Redesigning a minibinder against a Bacillaceae methyltransferase

The target is methylated-DNA--[protein]-cysteine S-methyltransferase from Bacillaceae.

Target sequence: MNTFYRNVKVPVFGNVYLISTEKGLSHILVSKSEFAQFQLRHYVQEGDAESWAAKAEQELLDYFAGNRTNFEVPLDIMTGTPFQRQVWAVLSTIPYGEVWSYADVARAINNPKAVRAVGQANRANPIPVIVPCHRVIGKSGKLTGYAGKQIGLKEELLQLEGMNAQNGMLIRG

Starting minibinder sequence: MSAKEAKDILNEIYQAAFRYLKEKIQSAKNKEERQRYIQILVRMVDLFTRIEEELDREEREEEKSQ

Predicted structure:
């Protein structure tokens, strides 16, 4: 299996590593340490302009510039249980500038009792931003654990999308 | 048809269906229509994941025989 990467600097996250296969984007890794660990398990070569990683790079830059609200790059999610993949697919349907609760996602996948497991799947998202885990929040508007400890990243993404997110809360008026 | 060829065809079908369903969900006129398309998406994801798992198993068996 051939994998390709692009390293791109974006607002909010800094340097990220976009990983693709011939079928689509498979990962967005948000640190050099995560990329190094990926390289220990997989052979990865720099993608050229025709790679899906390069297409994802352009779409991500457009998103952060405020010029794109929807992603067209195909995804090739290589990991995850059937439950996790259902969660990520539903996340991908949440429109730009909208948010759902964790309970909303649990109900959408016909598993209304699985709210905690949805939260765990949300954190395990291999393709942050493009699979919009930042659009899922606590019922009260509370912004809970994004990548474990960086609620500020979630706030900045929601602010980019035109929402009033501050002090760990989405303010809806 | 080999397991690899089947996986490639399946992926093309999946990607097209996913784009269609995402568009229908995001443009749904009411909650009932939105939920109906979401349920189709959820079932499609489950089915394609299970088929992929079976094709991955067959691919490993083919590699062992060669």
């Amino acid at each position: 299996m051939n994998t390709f990467y692009r390293n791109v600097k974006v607002p909010v996250f800094g340097n990220v590593y976009l990983i693709s296969t011939e079928k689509g984007l498979s990962h967005i890794l948000v640190s050099k340490s995560e990329f190094a660990q990926f390289q220990l398990r997989h052979y990865v070569q720099e993608g050229d302009a025709e790679s899906w990683a390069a297409k994802a790079e352009q779409e991500l830059l457009d998103y952060f510039a405020g010029n794109r609200t929807n992603f067209e790059v195909p995804l090739d999610i290589m990991t995850g249980t059937p439950f996790q993949r259902q969660v990520w697919a539903v996340l991908s349907t949440i429109p730009y500038g909208e948010v759902w609760s964790y309970a909303d996602v649990a109900r959408a996948i016909n598993n209304p009792k699985a709210v905690r497991a949805v939260g765990q799947a949300n954190r395990a998202n291999p393709i942050p931003v493009i699979v919009p885990c930042h659009r899922v929040i606590g019922k009260s508007g509370k912004l809970t654990g994004y990548a474990g400890k960086q609620i500020g990243l979630k706030e900045e993404l929601l602010q980019l999308e035109g929402m009033n997110a501050q002090n760990g809360m989405l303010i809806r008026g | 048809m080999s397991a690899k060829e089947a996986k490639d065809i399946l992926n093309e079908i999946y990607q097209a269906a996913f784009r269609y369903l995402k568009e229908k969900i995001q443009s749904a006129k009411n909650k009932e229509e939105r939920q109906r398309y979401i349920q189709i998406l959820v079932r499609m994801v489950d089915l394609f994941t299970r088929i992929e798992e079976e094709l991955d198993r067959e691919e490993r068996e083919e590699e062992k025989s060669q």

Every structure and binding change here is a computational prediction, not a measurement.

1. Problem: Gln15, in the binder's first helix, hydrogen bonds to the backbone of target Leu75. If I introduce Q15D, does binding go down? Solution: Yes, it is predicted to drop. Asp15 only grazes target Pro74, and binder Asn11, Lys22 and Gln26 each lose a contact. Aspartate is shorter and its side chain cannot donate a hydrogen bond, which probably explains the lost link.

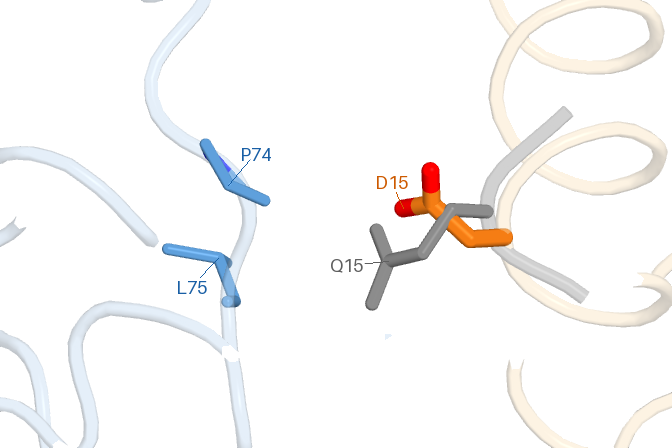
Q15D beside target Pro74 and Leu75, with the old side chain gray, the new one orange and target residues blue. The close-ups each come from a single predicted structure, whose polar contacts are dashed; the text counts only contacts that most of the models share.

2. Problem: Binder Phe18 rests against target Ala89 and Ser92, and binder Ile25 against target Thr93. Suppose F18L/I25H is introduced. What happens to binding? Solution: It is predicted to weaken sharply. The mutant cannot be placed reliably on the target. Removing an aromatic ring and making a nonpolar contact polar could both hurt, but their effects are not separated here.

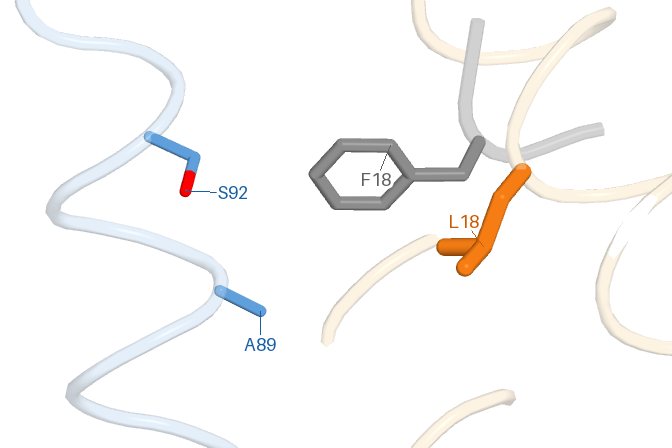
F18L with target Ala89 and Ser92.

3. Problem: Leu41, in the binder's second helix, sits against target Ala89. For the L41S mutant, which way does binding move, if at all? Solution: Steeply downward, in the prediction. No dependable bound arrangement emerges. A small, polar serine probably cannot cover the alanine's methyl group as leucine does.

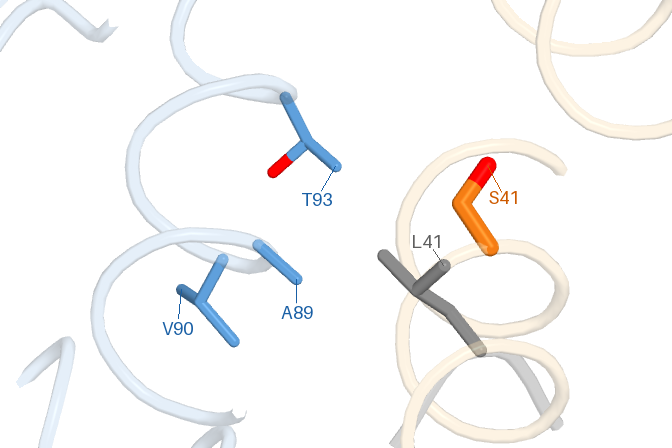
L41S with target Ala89, Val90 and Thr93.

4. Problem: Binder Val42 touches target Gln86 and Ile109, and its backbone hydrogen bonds to that glutamine. Does V42T weaken binding? Solution: Yes, it is predicted to. Thr42 keeps all these contacts, though binder Gln26 stops packing against target Thr93. Threonine has nearly the shape of valine, so the likely cost is a hydroxyl replacing a methyl near a nonpolar surface.

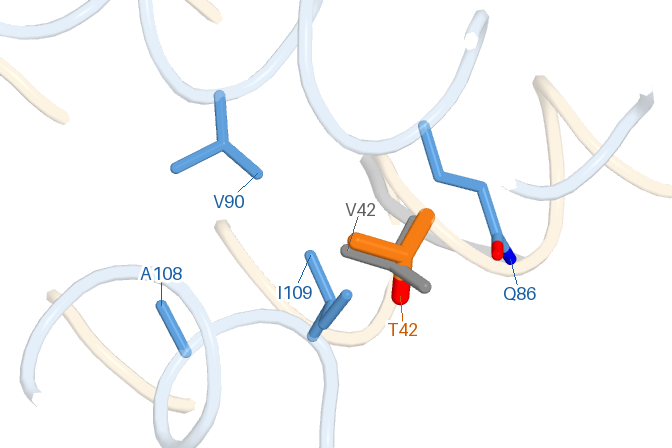
V42T with target Gln86, Val90, Ala108 and Ile109.

5. Problem: Gln35, in the binder's second helix, just brushes target Arg107, Ala108 and Asn110. If I introduce Q35R, does binding go down? Solution: No, predicted binding holds about steady. Arg35 finds no lasting partner, suggesting a peripheral position. Binder Gln26 again loses its packing against target Thr93, so that loss alone seems cheap. The starting design remains the baseline.

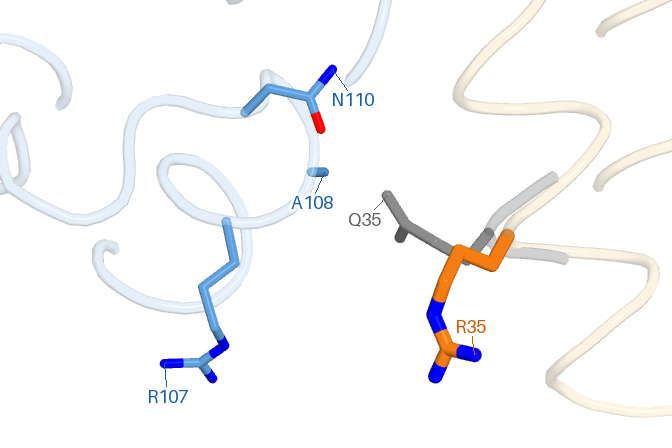
Q35R with target Arg107, Ala108 and Asn110.

6. Problem: Thr49, further along the binder's second helix, lies against target Pro82 and Arg85. Suppose T49L is introduced. What happens to binding? Solution: It is predicted to improve greatly, and this mutant becomes the baseline. Leu49 has the same two partners, while binder Glu52 loses its salt bridge to target Arg85. Leucine probably covers the proline ring and arginine's hydrocarbon stem well enough to outweigh that loss.

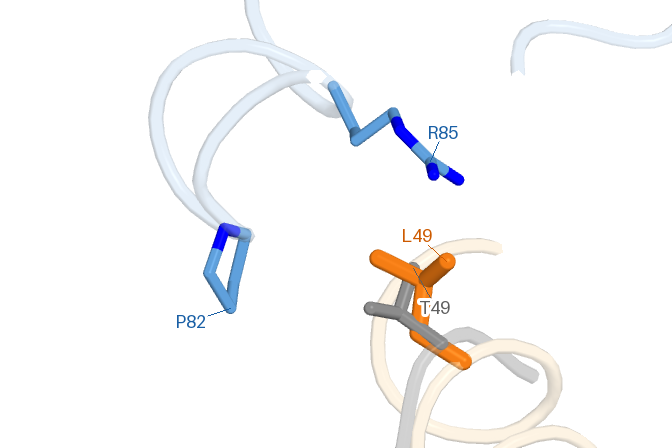
T49L with target Pro82 and Arg85.

7. Problem: Binder Phe18 contacts target Ala89 and Ser92, while binder Val42 meets target Ile109 and bonds through its backbone to target Gln86. For F18L/V42I, what is the direction of any change? Solution: Downward, as modelled binding deteriorates. Ile42 keeps valine's contacts and adds packing against target Gln86 and Val90, but Leu18 makes no consistent contact. The missing ring is the likelier cause, although neither substitution is tested alone.

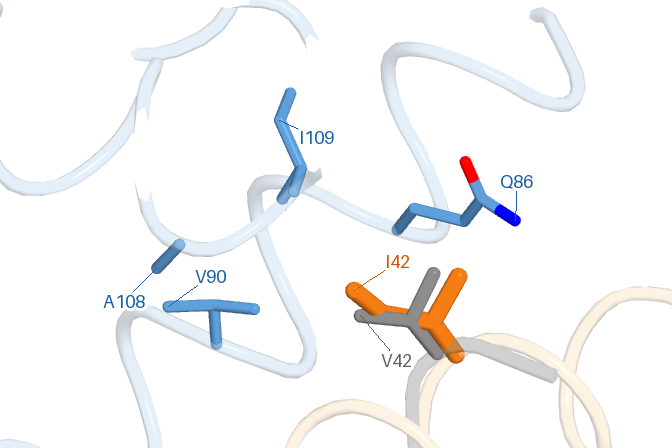
V42I with target Gln86, Val90, Ala108 and Ile109.

8. Problem: In the baseline, binder Gln15 leans on target Pro74 and hydrogen bonds to the backbone of target Leu75. Does Q15N weaken binding? Solution: Yes, according to the prediction. Asn15 only skims target Lys23 and Leu75, though binder Gln26 gains a contact with target Pro95. Asparagine keeps the amide but is one carbon shorter, so reach appears to matter.

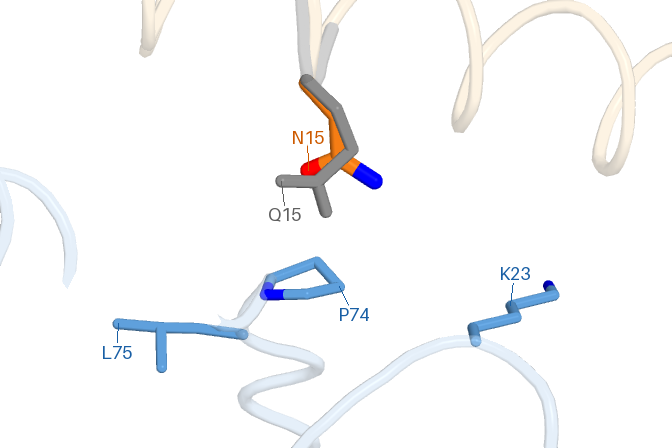
Q15N with target Lys23, Pro74 and Leu75.

9. Problem: Ile38, in the binder's second helix, nestles against target Trp100 and Ala108. If I introduce I38E, does binding go down? Solution: Yes, the predicted drop is large. Glu38 hardly engages either residue. A carboxylate is costly to pull out of water, and this nonpolar patch probably offers little in return.

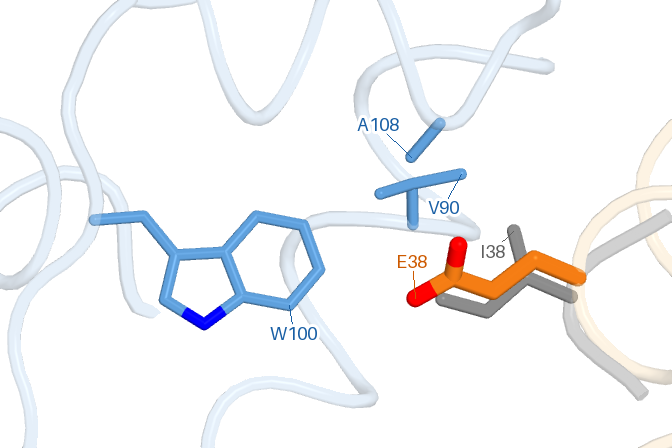
I38E with target Val90, Trp100 and Ala108.

10. Problem: Binder Asp8, which forms a salt bridge with target Lys23 in the starting design, now only grazes it. Binder Asp56, in the second helix, has no regular target partner. Suppose D8L/D56S is introduced. What happens to binding? Solution: It is expected to improve, and both substitutions join T49L in the baseline. Neither Leu8 nor Ser56 holds a stable contact with the target, so contacts do not explain the gain, and neither can be credited alone.

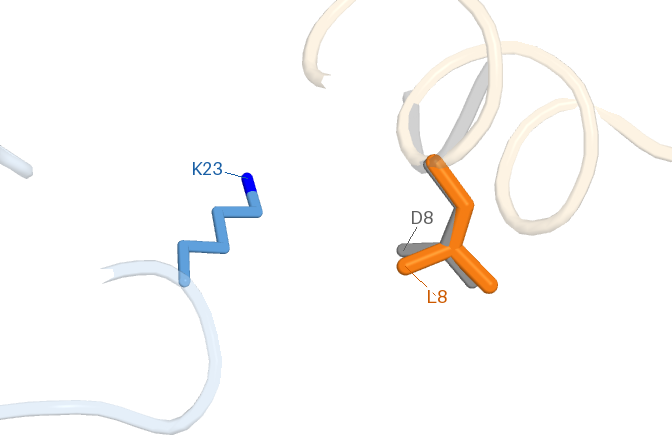
D8L with target Lys23.

11. Problem: Binder Gln15 engages target Pro74 and Leu75, and binder Leu41 covers target Ala89. For Q15R/L41F, which way does binding go, if anywhere? Solution: Far downward, in the prediction. Arg15 bonds to the backbone of target Lys23 instead, and Phe41 spreads across target Ala89, Val90 and Thr93. Other contacts shuffle: binder Glu52 regains its salt bridge, for example, while binder Asn11 leaves target Lys23 and binder Val45 leaves target Arg85. Together, the larger side chains may shift how the helices sit.

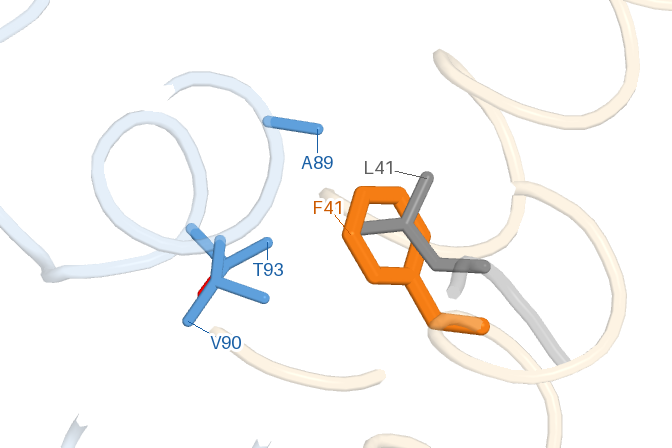
L41F with target Ala89, Val90 and Thr93.

12. Problem: Binder Leu41 still rests on target Ala89 in the baseline. Does L41A weaken binding? Solution: Yes, predicted binding falls severely. The mutant has no trustworthy placement on the target. Alanine is nonpolar yet fares like serine, which suggests that this position needs leucine's bulk.

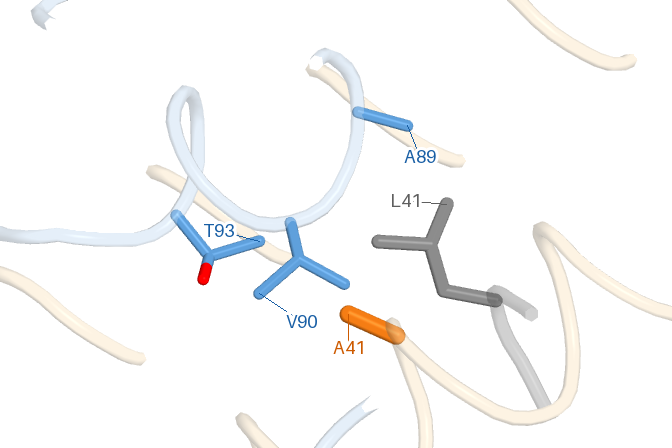
L41A with target Ala89, Val90 and Thr93.

13. Problem: Binder Gln15 holds target Pro74 and Leu75, while binder Leu49 lies across target Pro82 and Arg85. If I introduce Q15D/L49N, does binding go down? Solution: Yes, it is predicted to plunge. Asp15 has only a glancing contact with target Pro74, and Asn49 scarcely meets leucine's former partners. Losing a hydrogen bond on one helix and nonpolar packing on the other probably compounds the cost.

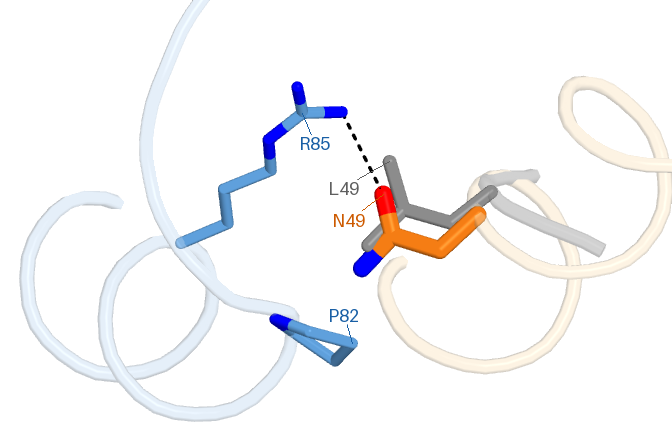
L49N with target Pro82 and Arg85.

14. Problem: Again, binder Gln15 contacts target Pro74 and Leu75, and binder Leu49 contacts target Pro82 and Arg85. Suppose Q15H/L49N is introduced. What happens to binding? Solution: It is expected to weaken. His15 packs against both of glutamine's partners and keeps the bond to the target backbone. Asn49 hydrogen bonds to target Arg85, while binder Val42 loses its bond to target Gln86. The decline is milder than with Q15D/L49N, suggesting that histidine, a hydrogen bond donor, stands in for glutamine better than aspartate does.

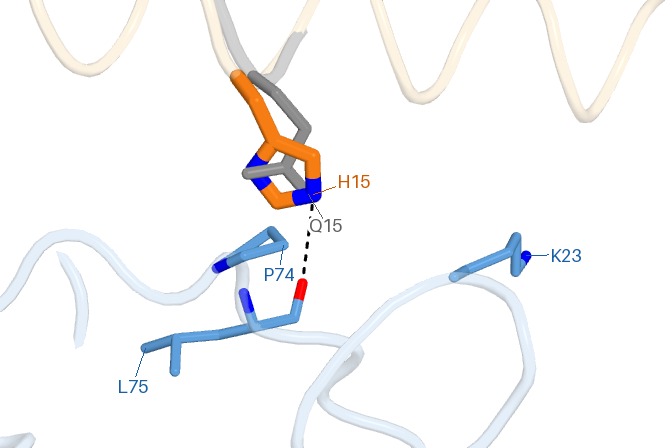
Q15H with target Lys23, Pro74 and Leu75.

15. Problem: Binder Gln39 hydrogen bonds to target Asn110 and the backbone of target Ala108, and nearby binder Leu41 touches target Ala89. For Q39D/L41Y, what is the direction of any change? Solution: Downward, with a large loss in computed binding. The complex is too uncertain to read contacts from. Aspartate removes a hydrogen bond donor, and tyrosine may be too large for its site; either or both could be responsible.

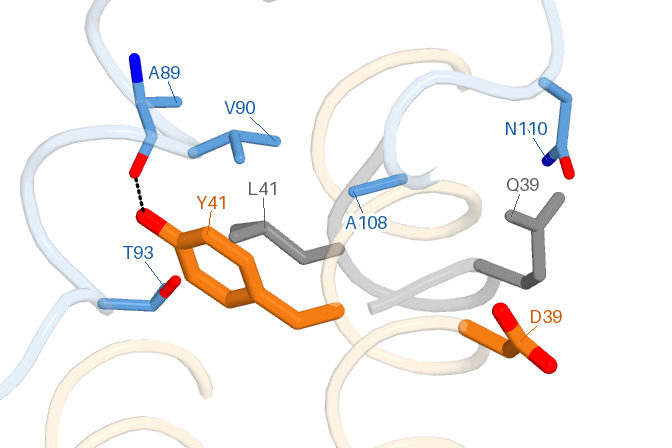
Q39D/L41Y with target Ala89, Val90, Thr93, Ala108 and Asn110.

16. Problem: Gln26, late in the binder's first helix, hydrogen bonds to the backbone of target Thr93 and lies against target Pro95. Does Q26N weaken binding? Solution: Yes, and the predicted loss is large. Asn26 merely brushes target Asn70, Thr93 and Pro95. As at binder position 15, the shorter amide probably cannot reach the target backbone.

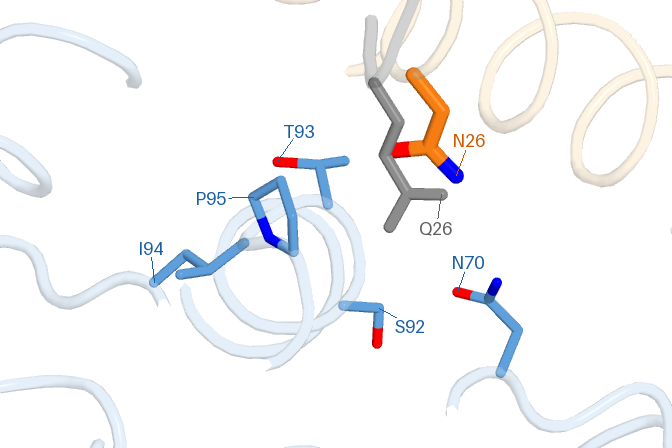
Q26N with target Asn70, Ser92, Thr93, Ile94 and Pro95.

17. Problem: Binder Ile38 sits against target Trp100 and Ala108. If I introduce I38L, does binding go down? Solution: No, it is predicted to go up, and I38L enters the baseline. Leu38 keeps both partners and also reaches target Val90. Moving the branch one carbon outward seems to fit the patch better while preserving the nonpolar character that glutamate lacks.

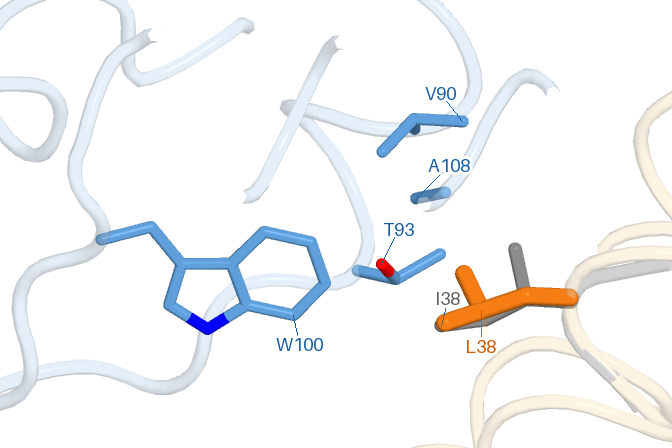
I38L with target Val90, Thr93, Trp100 and Ala108.

18. Problem: Binder Gln15 retains its packing against target Pro74 and its bond to the backbone of target Leu75. Does Q15N weaken binding in this newer baseline? Solution: Yes, the prediction is again weaker, so the baseline stays. Asn15 loses the hydrogen bond and only skims target Pro74, pointing once more to insufficient reach.

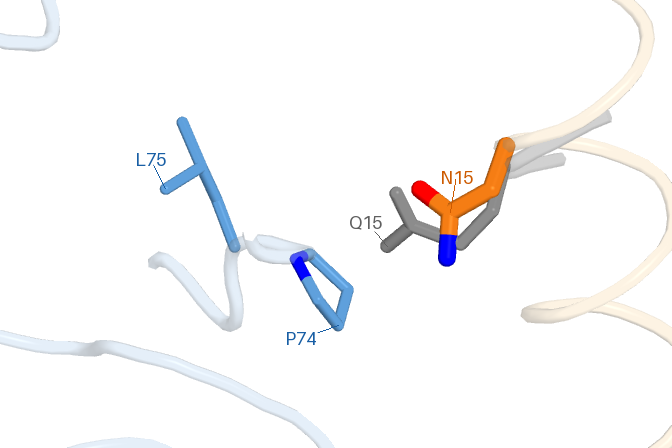
Q15N with target Pro74 and Leu75.

The best design carries D8L/I38L/T49L/D56S. Its interface is modelled with confidence, and its predicted binding is far better than that of the starting design.

Final sequence: MSAKEAKLILNEIYQAAFRYLKEKIQSAKNKEERQRYLQILVRMVDLFLRIEEELSREEREEEKSQ

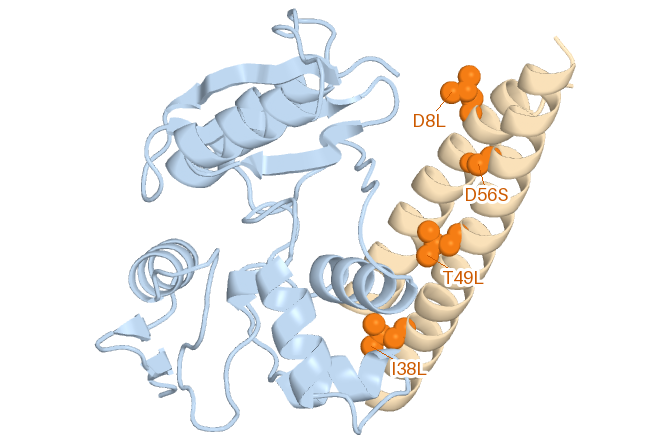
The final complex, with the target pale blue, the binder pale orange and side chains that differ from the start as orange spheres.

So what does this target want from a binder? Along the binder's second helix, the predictions favor aliphatic side chains: Leu49 over target Pro82 and Arg85, Leu38 against target Val90, Trp100 and Ala108, and Leu41 on target Ala89. Binder Val42 extends this surface to target Gln86 and Ile109, alongside binder Val45, which is never varied.

On the first helix, they favor glutamines at 15 and 26, long enough to hydrogen bond to the target backbone at Leu75 and Thr93. Binder Phe18 and Ile25, facing target Ala89, Ser92 and Thr93, look worth keeping, though they are changed only in double mutants. Binder Leu8 and Ser56 are favored as a pair, for unclear reasons.

The predictions argue against shortening those glutamines, shrinking binder Leu41, or putting polar or charged groups at binder positions 38, 42 and 49. Aromatic rings at 41 also look risky, on the evidence of double mutants alone. Overall, they favor well-fitted nonpolar packing and bonds to the target backbone over preserving the starting salt bridges.